# Side-chain replacements in a minibinder against a CHY-type domain-containing protein

The site on this CHY-type domain-containing protein poses a mixed chemical problem. Built mostly from loops and strands, it sets small polar groups and charged side chains among hydrophobic ones. A binder has to cover the nonpolar surface while compensating the polar groups for the water it displaces.

Target sequence: MTSSTEYMTPQPTTVQDVSSVIKIKGQLVDTHTRCSHYHTDVDVIAIKFLCCPTYYYYPCFKCHQESNNHEAKRYPISTTNEKAVLCGNCYHEMTIQEYLDCNYSCPACEHPFNPGCRNHYQLYFQ

Starting minibinder, 82 residues: GPSKTARMLLKMIRAFYEQNVGNMSPNMKKFVALAYQIAEQNPNITEKQFRKKAEKLAKEQASKFSKKDKDQVKQFFRYIFQ

The two are predicted to dock like this:
């Protein structure tokens, strides 16, 4: 009845997603996740979208829209167990709360983050 | 689609990452991710061309590498080009 079929049913790919190489999706202008839209010294944040695989990070919303045909879905700000923010300078991954609490710099490499992104976090998380 | 060489490089880089990610610093993860991107963005890349680009990348990031990172970069090149 169900045992062989359930054995063949696709499992959530959580393990695959965790072990997958980080991919930065967008029109990159350097190796620090700066894109054609935002590329000042402090524009080193990349973010995940709920609608995409957990190993994709986007430098900005426009990069997401340019890379995809689907409607953007942002992670809820209450998300606790997903590292949804990447520092492009060193590739340190953060939860949303760690990002909100980082005092405008990367906790790992201390590179400054654009304060505008932090001060307008509602644009990136829902 | 990607050539046989590009598909082989992507597979090998992913395998190296999966085997070693638990012992990688963020900077080492960045190196592997950027190397993967090279193969992904150049679907007709030859092995010689990939080696050149990956070595240039390693040189550009060298000042950020710990001793452990440098050893892992050597292991990466040995794994891919053995």
């Amino acid at each position: 009845m169900t045992s062989s079929t359930e054995y063949m049913t696709p499992q959530p790919t959580t393990v695959q997603d965790v072990s997958s190489v980080i991919k930065i999706k967008g029109q990159l202008v350097d190796t620090h996740t700066r894109c054609s839209h935002y590329h000042t010294d402090v524009d080193v944040i990349a973010i995940k979208f709920l609608c995409c695989p957990t190993y994709y990070y986007y430098p900005c919303f426009k990069c997401h829209q340019e890379s995809n045909n689907h409607e953007a879905k942002r992670y809820p700000i209450s998300t606790t167990n997903e590292k949804a923010v990447l520092c492009g300078n060193c590739y340190h991954e953060m939860t949303i709360q760690e990002y909100l609490d980082c005092n405008y710099s990367c906790p790992a490499c201390e590179h400054p983050f654009n304060p505008g992104c932090r001060n307008h976090y509602q644009l990136y998380f829902q | 689609g990607p050539s046989k060489t590009a598909r082989m490089l992507l597979k090998m880089i992913r395998a190296f990452y999966e085997q070693n990610v638990g012992n990688m610093s963020p900077n080492m993860k960045k190196f592997v991710a950027l190397a993967y991107q090279i193969a992904e963005q150049n679907p007709n890349i030859t092995e010689k061309q990939f080696r050149k680009k990956a070595e240039k990348l390693a040189k550009e990031q060298a000042s950020k590498f710990s001793k452990k990172d440098k050893d892992q970069v050597k292991q990466f090149f040995r794994y891919i080009f053995q």

All complexes here are computed models, and the binding outcomes are predictions drawn from them, not measurements. Each round makes a replacement in the parent, meaning the best design up to that point.

Round 1. The replacement p.Pro26Ile changes a proline in binder helix 2 that rests against target His92. With the parent as the baseline, it sharply lowers predicted affinity. The variant has no reliable modeled placement, so its contacts are unknown. Proline's compact ring restrains the backbone, and it may set a local shape that the branched isoleucine cannot reproduce.

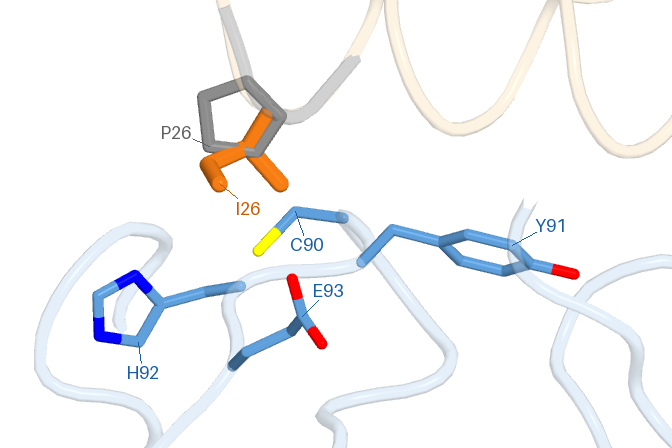
Close-up of p.Pro26Ile laid onto the parent's pose, with the old side chain gray, the new one orange, and target Cys90, Tyr91, His92 and Glu93 blue. Dashes in these pictures mark polar contacts in a single prediction; the discussion ignores those that don't recur across predictions.

Round 2. In binder helix 1, p.Tyr17Ile replaces a ring that lies across target Ser19, Ser20 and Val21. It leaves the binder's predicted hold far looser than the parent's. No dependable complex emerges. Isoleucine is hydrophobic too, but probably lacks the reach and flat face needed to cover this loop.

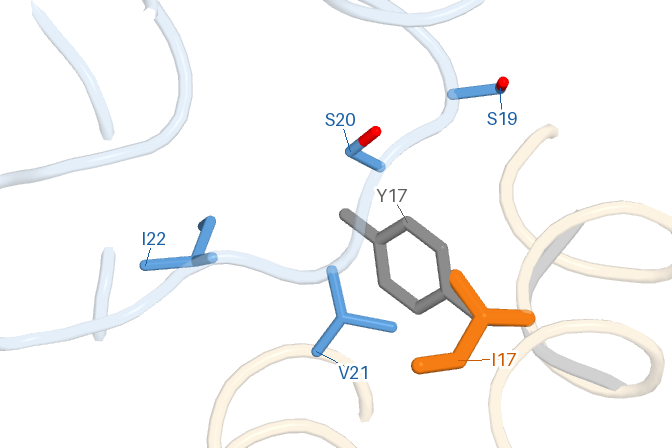
The p.Tyr17Ile variant on the parent's pose, beside target Ser19, Ser20, Val21 and Ile22.

Round 3. Modeled here is p.Glu40Lys, at a helix 2 glutamate that forms a salt bridge with target Lys23. It appears to impair predicted binding severely. Where the variant would sit is uncertain, but reversing the charge presumably turns an attraction into a repulsion between lysines.

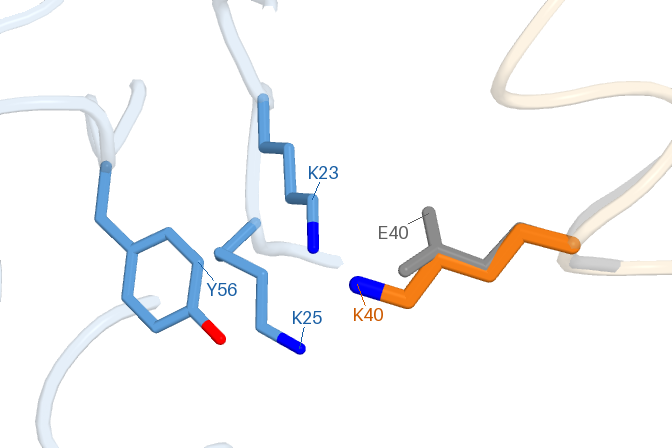
The p.Glu40Lys variant on the parent's pose, near target Lys23, Lys25 and Tyr56.

Round 4. With p.Asn27Trp, a large indole replaces a helix 2 amide that only grazes target Asn89 and Cys90. This improves predicted affinity, and the variant becomes the parent. Trp27 lies against both target residues, although binder Tyr17 loses its contact with target Ser19. The larger side chain likely covers loop surface that asparagine can hardly reach.

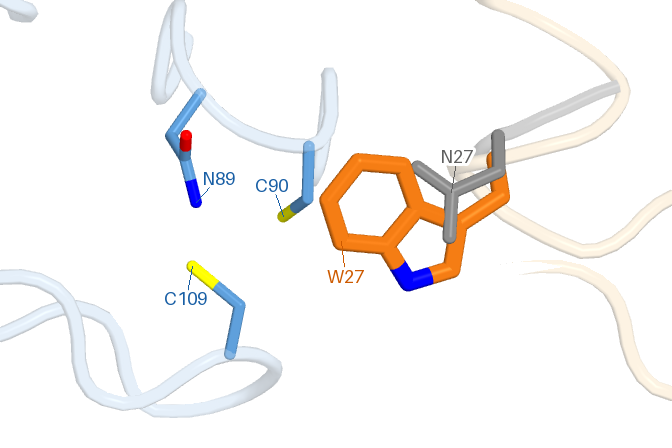
The p.Asn27Trp replacement beside target Asn89, Cys90 and Cys109.

Round 5. At the same position, p.Trp27Arg exchanges the indole lying on target Asn89 and Cys90 for a flexible, positively charged side chain. Relative to the parent, it raises predicted affinity and is carried forward. Arg27 stays against target Cys90 and donates a hydrogen bond to the backbone of Asn89. Binder Pro26 trades contact with target Cys90 for Tyr91, while binder Ala33 loses touch with that tyrosine. Arginine plausibly suits this loop because it combines a stem long enough for packing with a tip that can satisfy a backbone carbonyl.

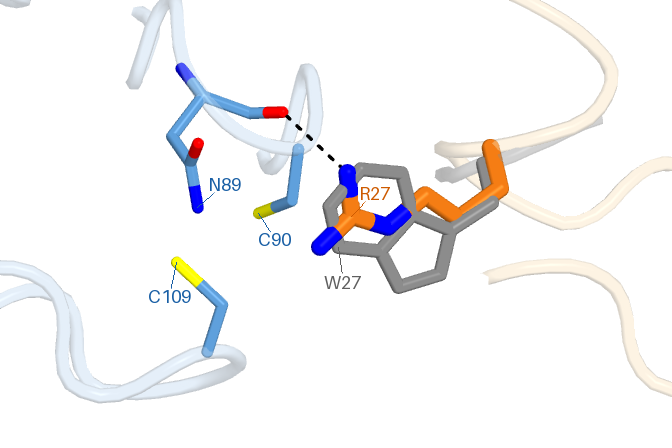
The p.Trp27Arg replacement beside target Asn89, Cys90 and Cys109.

Round 6. The replacement p.Lys30Val alters a helix 2 lysine that hydrogen-bonds to target His32 and the backbone of Thr31, Gly88 and Asn89, while leaning on target Tyr91. It leaves the modeled hold much looser than the parent's. The variant finds no convincing position. Valine is short and has no side-chain donor, so it presumably cannot link these target loops as the lysine's ammonium group does.

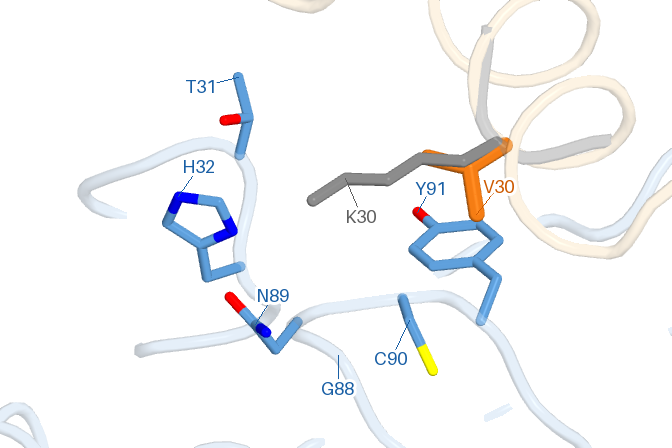
The p.Lys30Val variant on the parent's pose, with target Thr31, His32 and Gly88 through Tyr91.

Round 7. Here p.Glu40Lys is modeled in the parent carrying Arg27, where binder Glu40 still pairs with target Lys23. It is predicted to impair binding greatly. Again no trustworthy placement results, which suggests that the gain at binder position 27 cannot offset like charges facing each other.

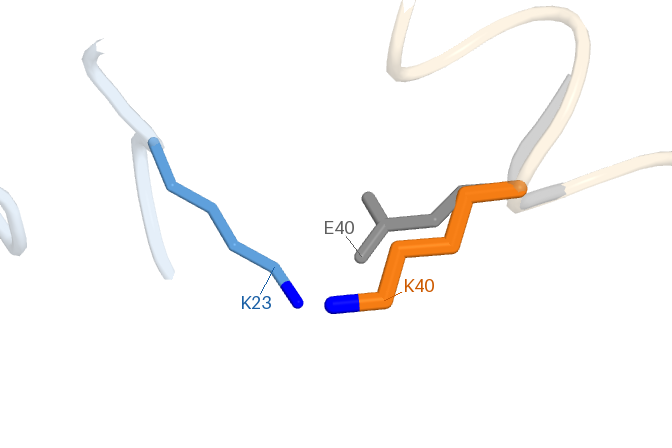
The p.Glu40Lys variant laid onto the Arg27 parent's pose, next to target Lys23.

Round 8. In helix 2, p.Leu34Phe puts an aromatic ring in place of a leucine that sits against target Thr31. This weakens predicted affinity by a wide margin. The modeling leaves the bound arrangement unresolved. Since both side chains are hydrophobic, the likely difficulty is shape, with the broad, rigid ring fitting poorly against the target loop.

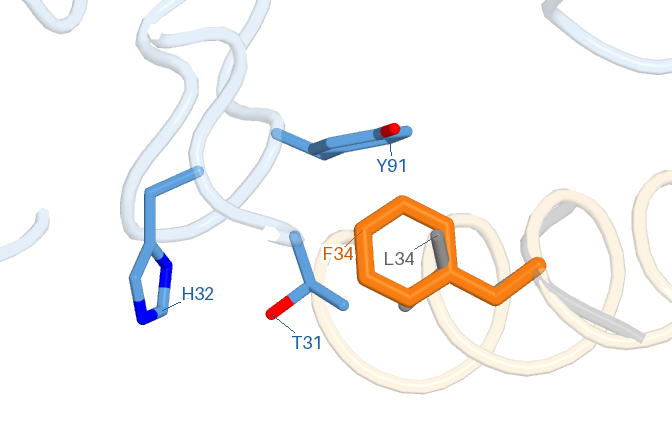
The p.Leu34Phe variant on the parent's pose, near target Thr31, His32 and Tyr91.

Round 9. With p.Lys30Ile, a branched hydrocarbon replaces the lysine that bonds to the target loops around Thr31 and Asn89. Against the parent baseline, computed affinity falls steeply. No contacts can be assigned with confidence. Isoleucine offers more nonpolar surface than valine, but that seems no substitute for the lysine's hydrogen bonds.

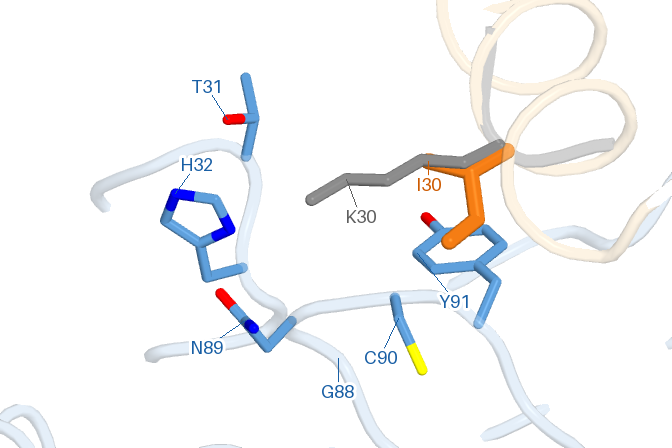
The p.Lys30Ile variant on the parent's pose, with target Thr31, His32 and Gly88 through Tyr91.

Round 10. The replacement p.Tyr17Val shrinks the helix 1 residue that now covers target Ser20 and Val21. The binder's expected hold becomes far looser than the parent's. Its position on the target is poorly defined. Like isoleucine, valine branches close to the backbone, so it may both fall short of the loop and sit less comfortably in a helix.

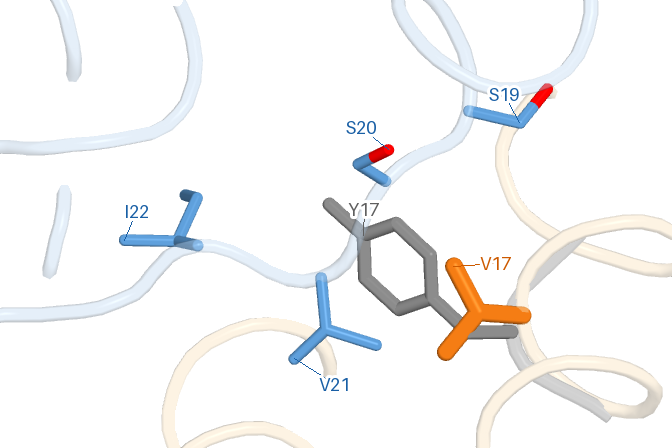
The p.Tyr17Val variant on the parent's pose, beside target Ser19, Ser20, Val21 and Ile22.

Round 11. This round models p.Lys29Arg, at a helix 2 lysine that makes a salt bridge with target Glu93. It appears to impair predicted binding, so Lys29 stays. Arg29 only brushes that glutamate, and binder Pro26 and Ala33 lose their contacts with target Tyr91 and Ile22, respectively. The charge is unchanged, which points to geometry: the bulkier guanidinium group may pair less well here and disturb nearby packing.

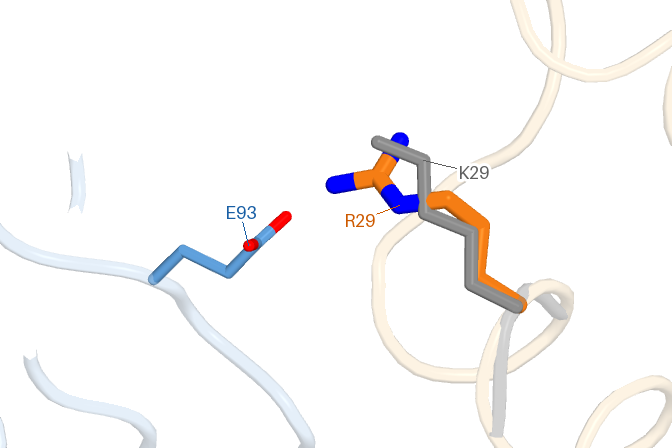
The p.Lys29Arg replacement next to target Glu93.

Round 12. In p.Gln37Glu, an acid replaces a helix 2 amide that makes only glancing contact with target Leu28. Predicted affinity weakens greatly. There is no reliable complex to inspect, and so faint an original contact does not explain the loss. One possibility is the cost of drawing a carboxylate out of water beside a hydrophobic residue.

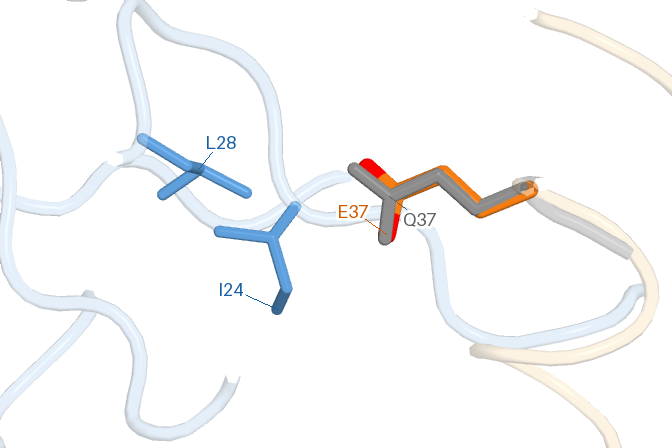
The p.Gln37Glu variant on the parent's pose, near target Ile24 and Leu28.

Round 13. The replacement p.Arg27Gln shortens and neutralizes the side chain that bonds to the backbone of target Asn89 and lies against Cys90. Compared with the parent, it lowers predicted affinity sharply. Gln27 keeps the contact with target Cys90, but the hydrogen bond is gone. Together with the asparagine and tryptophan results, this suggests that the position rewards side chains large enough to engage both target residues.

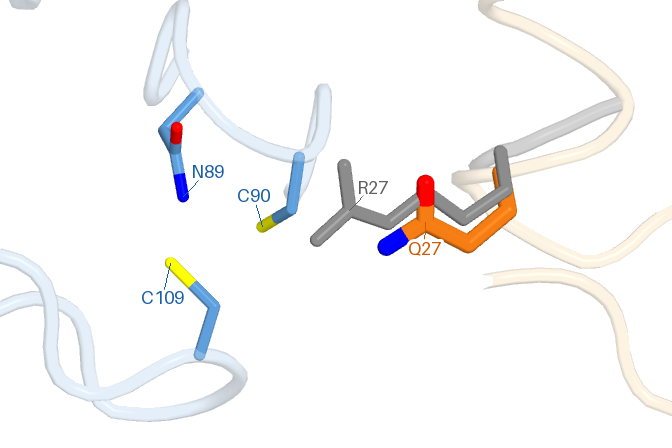
The p.Arg27Gln replacement beside target Asn89, Cys90 and Cys109.

Round 14. With p.Val32Glu, a charge enters helix 2 where valine just skims target Val21. It leaves the predicted hold much looser than the parent's. The variant settles into no clear binding position, and the marginal contact says little about why. Glutamate may be unfavorable beside that nonpolar target residue, or it may upset the binder's own packing.

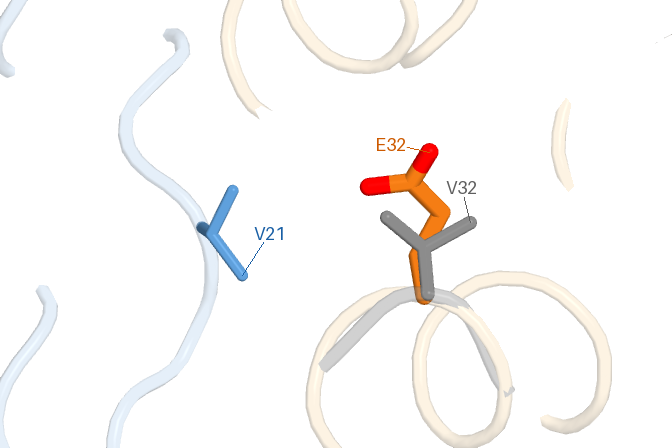
The p.Val32Glu variant on the parent's pose, next to target Val21.

Round 15. Modeled in this case is p.Lys30Trp, at the lysine that lies along target Tyr91 and bonds to the neighboring loops. It is expected to impair binding severely. The modeling yields no credible arrangement. A large aromatic group thus shares the fate of valine and isoleucine, probably because none supplies a slender chain ending in a charged hydrogen-bond donor.

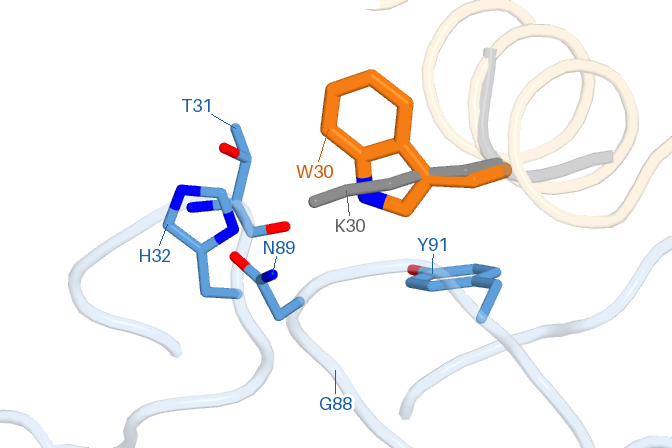
The p.Lys30Trp variant on the parent's pose, with target Thr31, His32, Gly88, Asn89 and Tyr91.

Round 16. In p.Glu40His, a mostly neutral imidazole replaces the carboxylate paired with target Lys23. This greatly weakens computed affinity. The new contacts cannot be established. Since histidine and lysine both fare badly, losing the negative charge may be enough to explain the result, even without added repulsion.

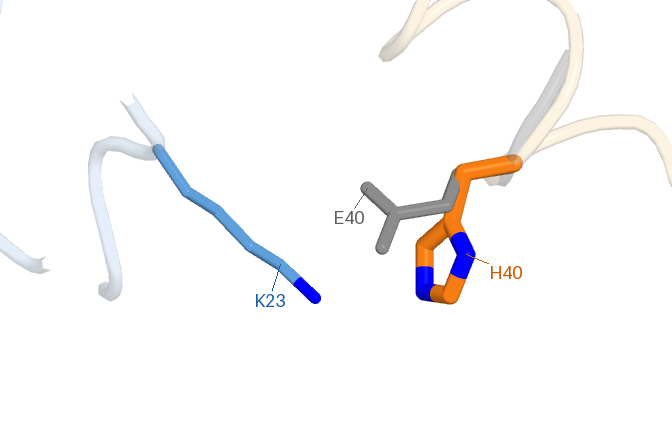
The p.Glu40His variant on the parent's pose, next to target Lys23.

Round 17. The replacement p.Leu34Glu puts an acid where leucine meets target Thr31. With the parent as the reference, predicted affinity drops steeply. No well-defined complex results. Glutamate would probably shed water here without finding a compensating charge, and the phenylalanine result further suggests a preference for a medium-sized aliphatic group.

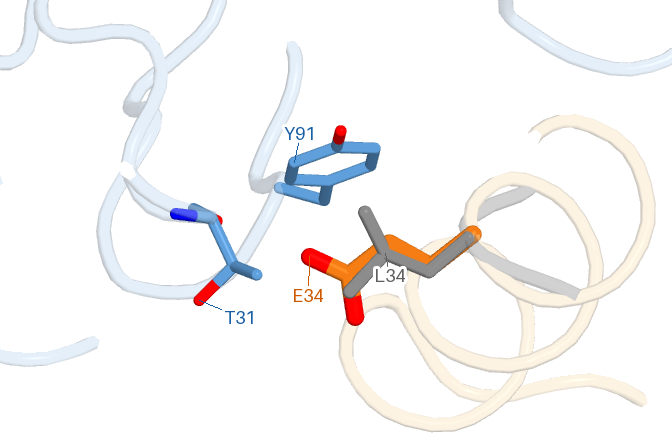
The p.Leu34Glu variant on the parent's pose, near target Thr31 and Tyr91.

Round 18. In helix 1, p.Arg14Ser substitutes a small hydroxyl side chain for an arginine that scarcely meets target Val21. It leaves the predicted hold tighter than the parent's and is kept. Ser14 hydrogen-bonds to target Ser19, and binder Glu40 switches its salt bridge from target Lys23 to Lys25. Removing bulk may let helix 1 settle against the loop, though this cannot be separated from the effects of the new bond and the changed pairing.

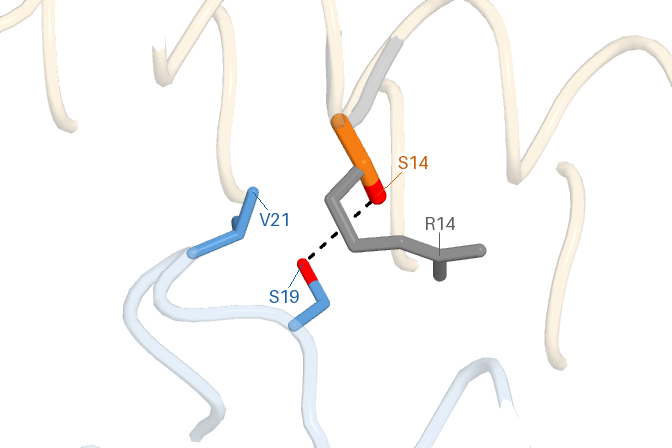
The p.Arg14Ser replacement, with the old binder laid onto the new pose, beside target Ser19 and Val21.

The best design of the series carries p.Arg14Ser+p.Asn27Arg relative to the start. Its predicted binding is far better than that of the starting design, and its interface is modeled with confidence.

Best design sequence: GPSKTARMLLKMISAFYEQNVGNMSPRMKKFVALAYQIAEQNPNITEKQFRKKAEKLAKEQASKFSKKDKDQVKQFFRYIFQ

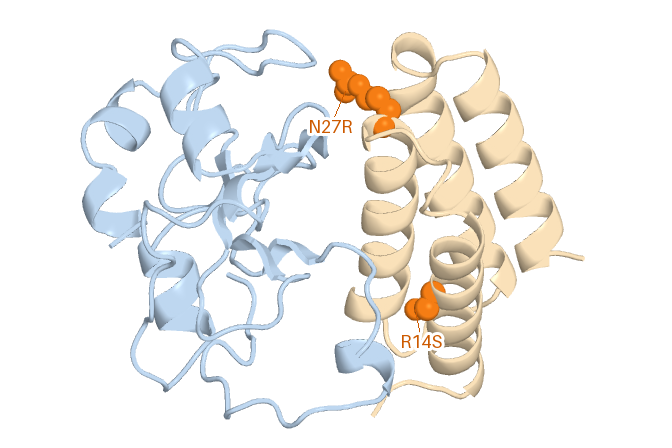
The whole final complex, with the target pale blue, the binder pale orange and the side chains from p.Arg14Ser+p.Asn27Arg as orange spheres.

The predictions favor a binder whose helix 2 reaches the backbone of the target's loops with long, positively charged donors. Binder Lys30 bonds to target Thr31, His32, Gly88 and Asn89, while binder Arg27 engages target Asn89 and Cys90. Around them, the models prefer compact packing groups, with Pro26 against target Tyr91 and His92 and Leu34 against target Thr31. They also favor complementary charges: lysine over arginine at position 29, opposite target Glu93, and glutamate at position 40, opposite target Lys23 or Lys25.

On helix 1, the predictions favor a broad aromatic side chain at position 17, over target Ser20 and Val21, and a small polar one at position 14, beside target Ser19. Other binder residues complete the modeled interface but are not varied here. Leu10 meets target Gln16, Glu18 bonds to target Ser20, Ala33 touches target Ile22, and Tyr36 spans target Ser19, Val21 and Lys23.

The changes to avoid in the binder, by these predictions, are hydrophobic residues at position 30, beta-branched ones at 17 or 26, shorter amides at 27, phenylalanine at 34, glutamate at 32, 34 or 37, and loss of the negative charge at 40.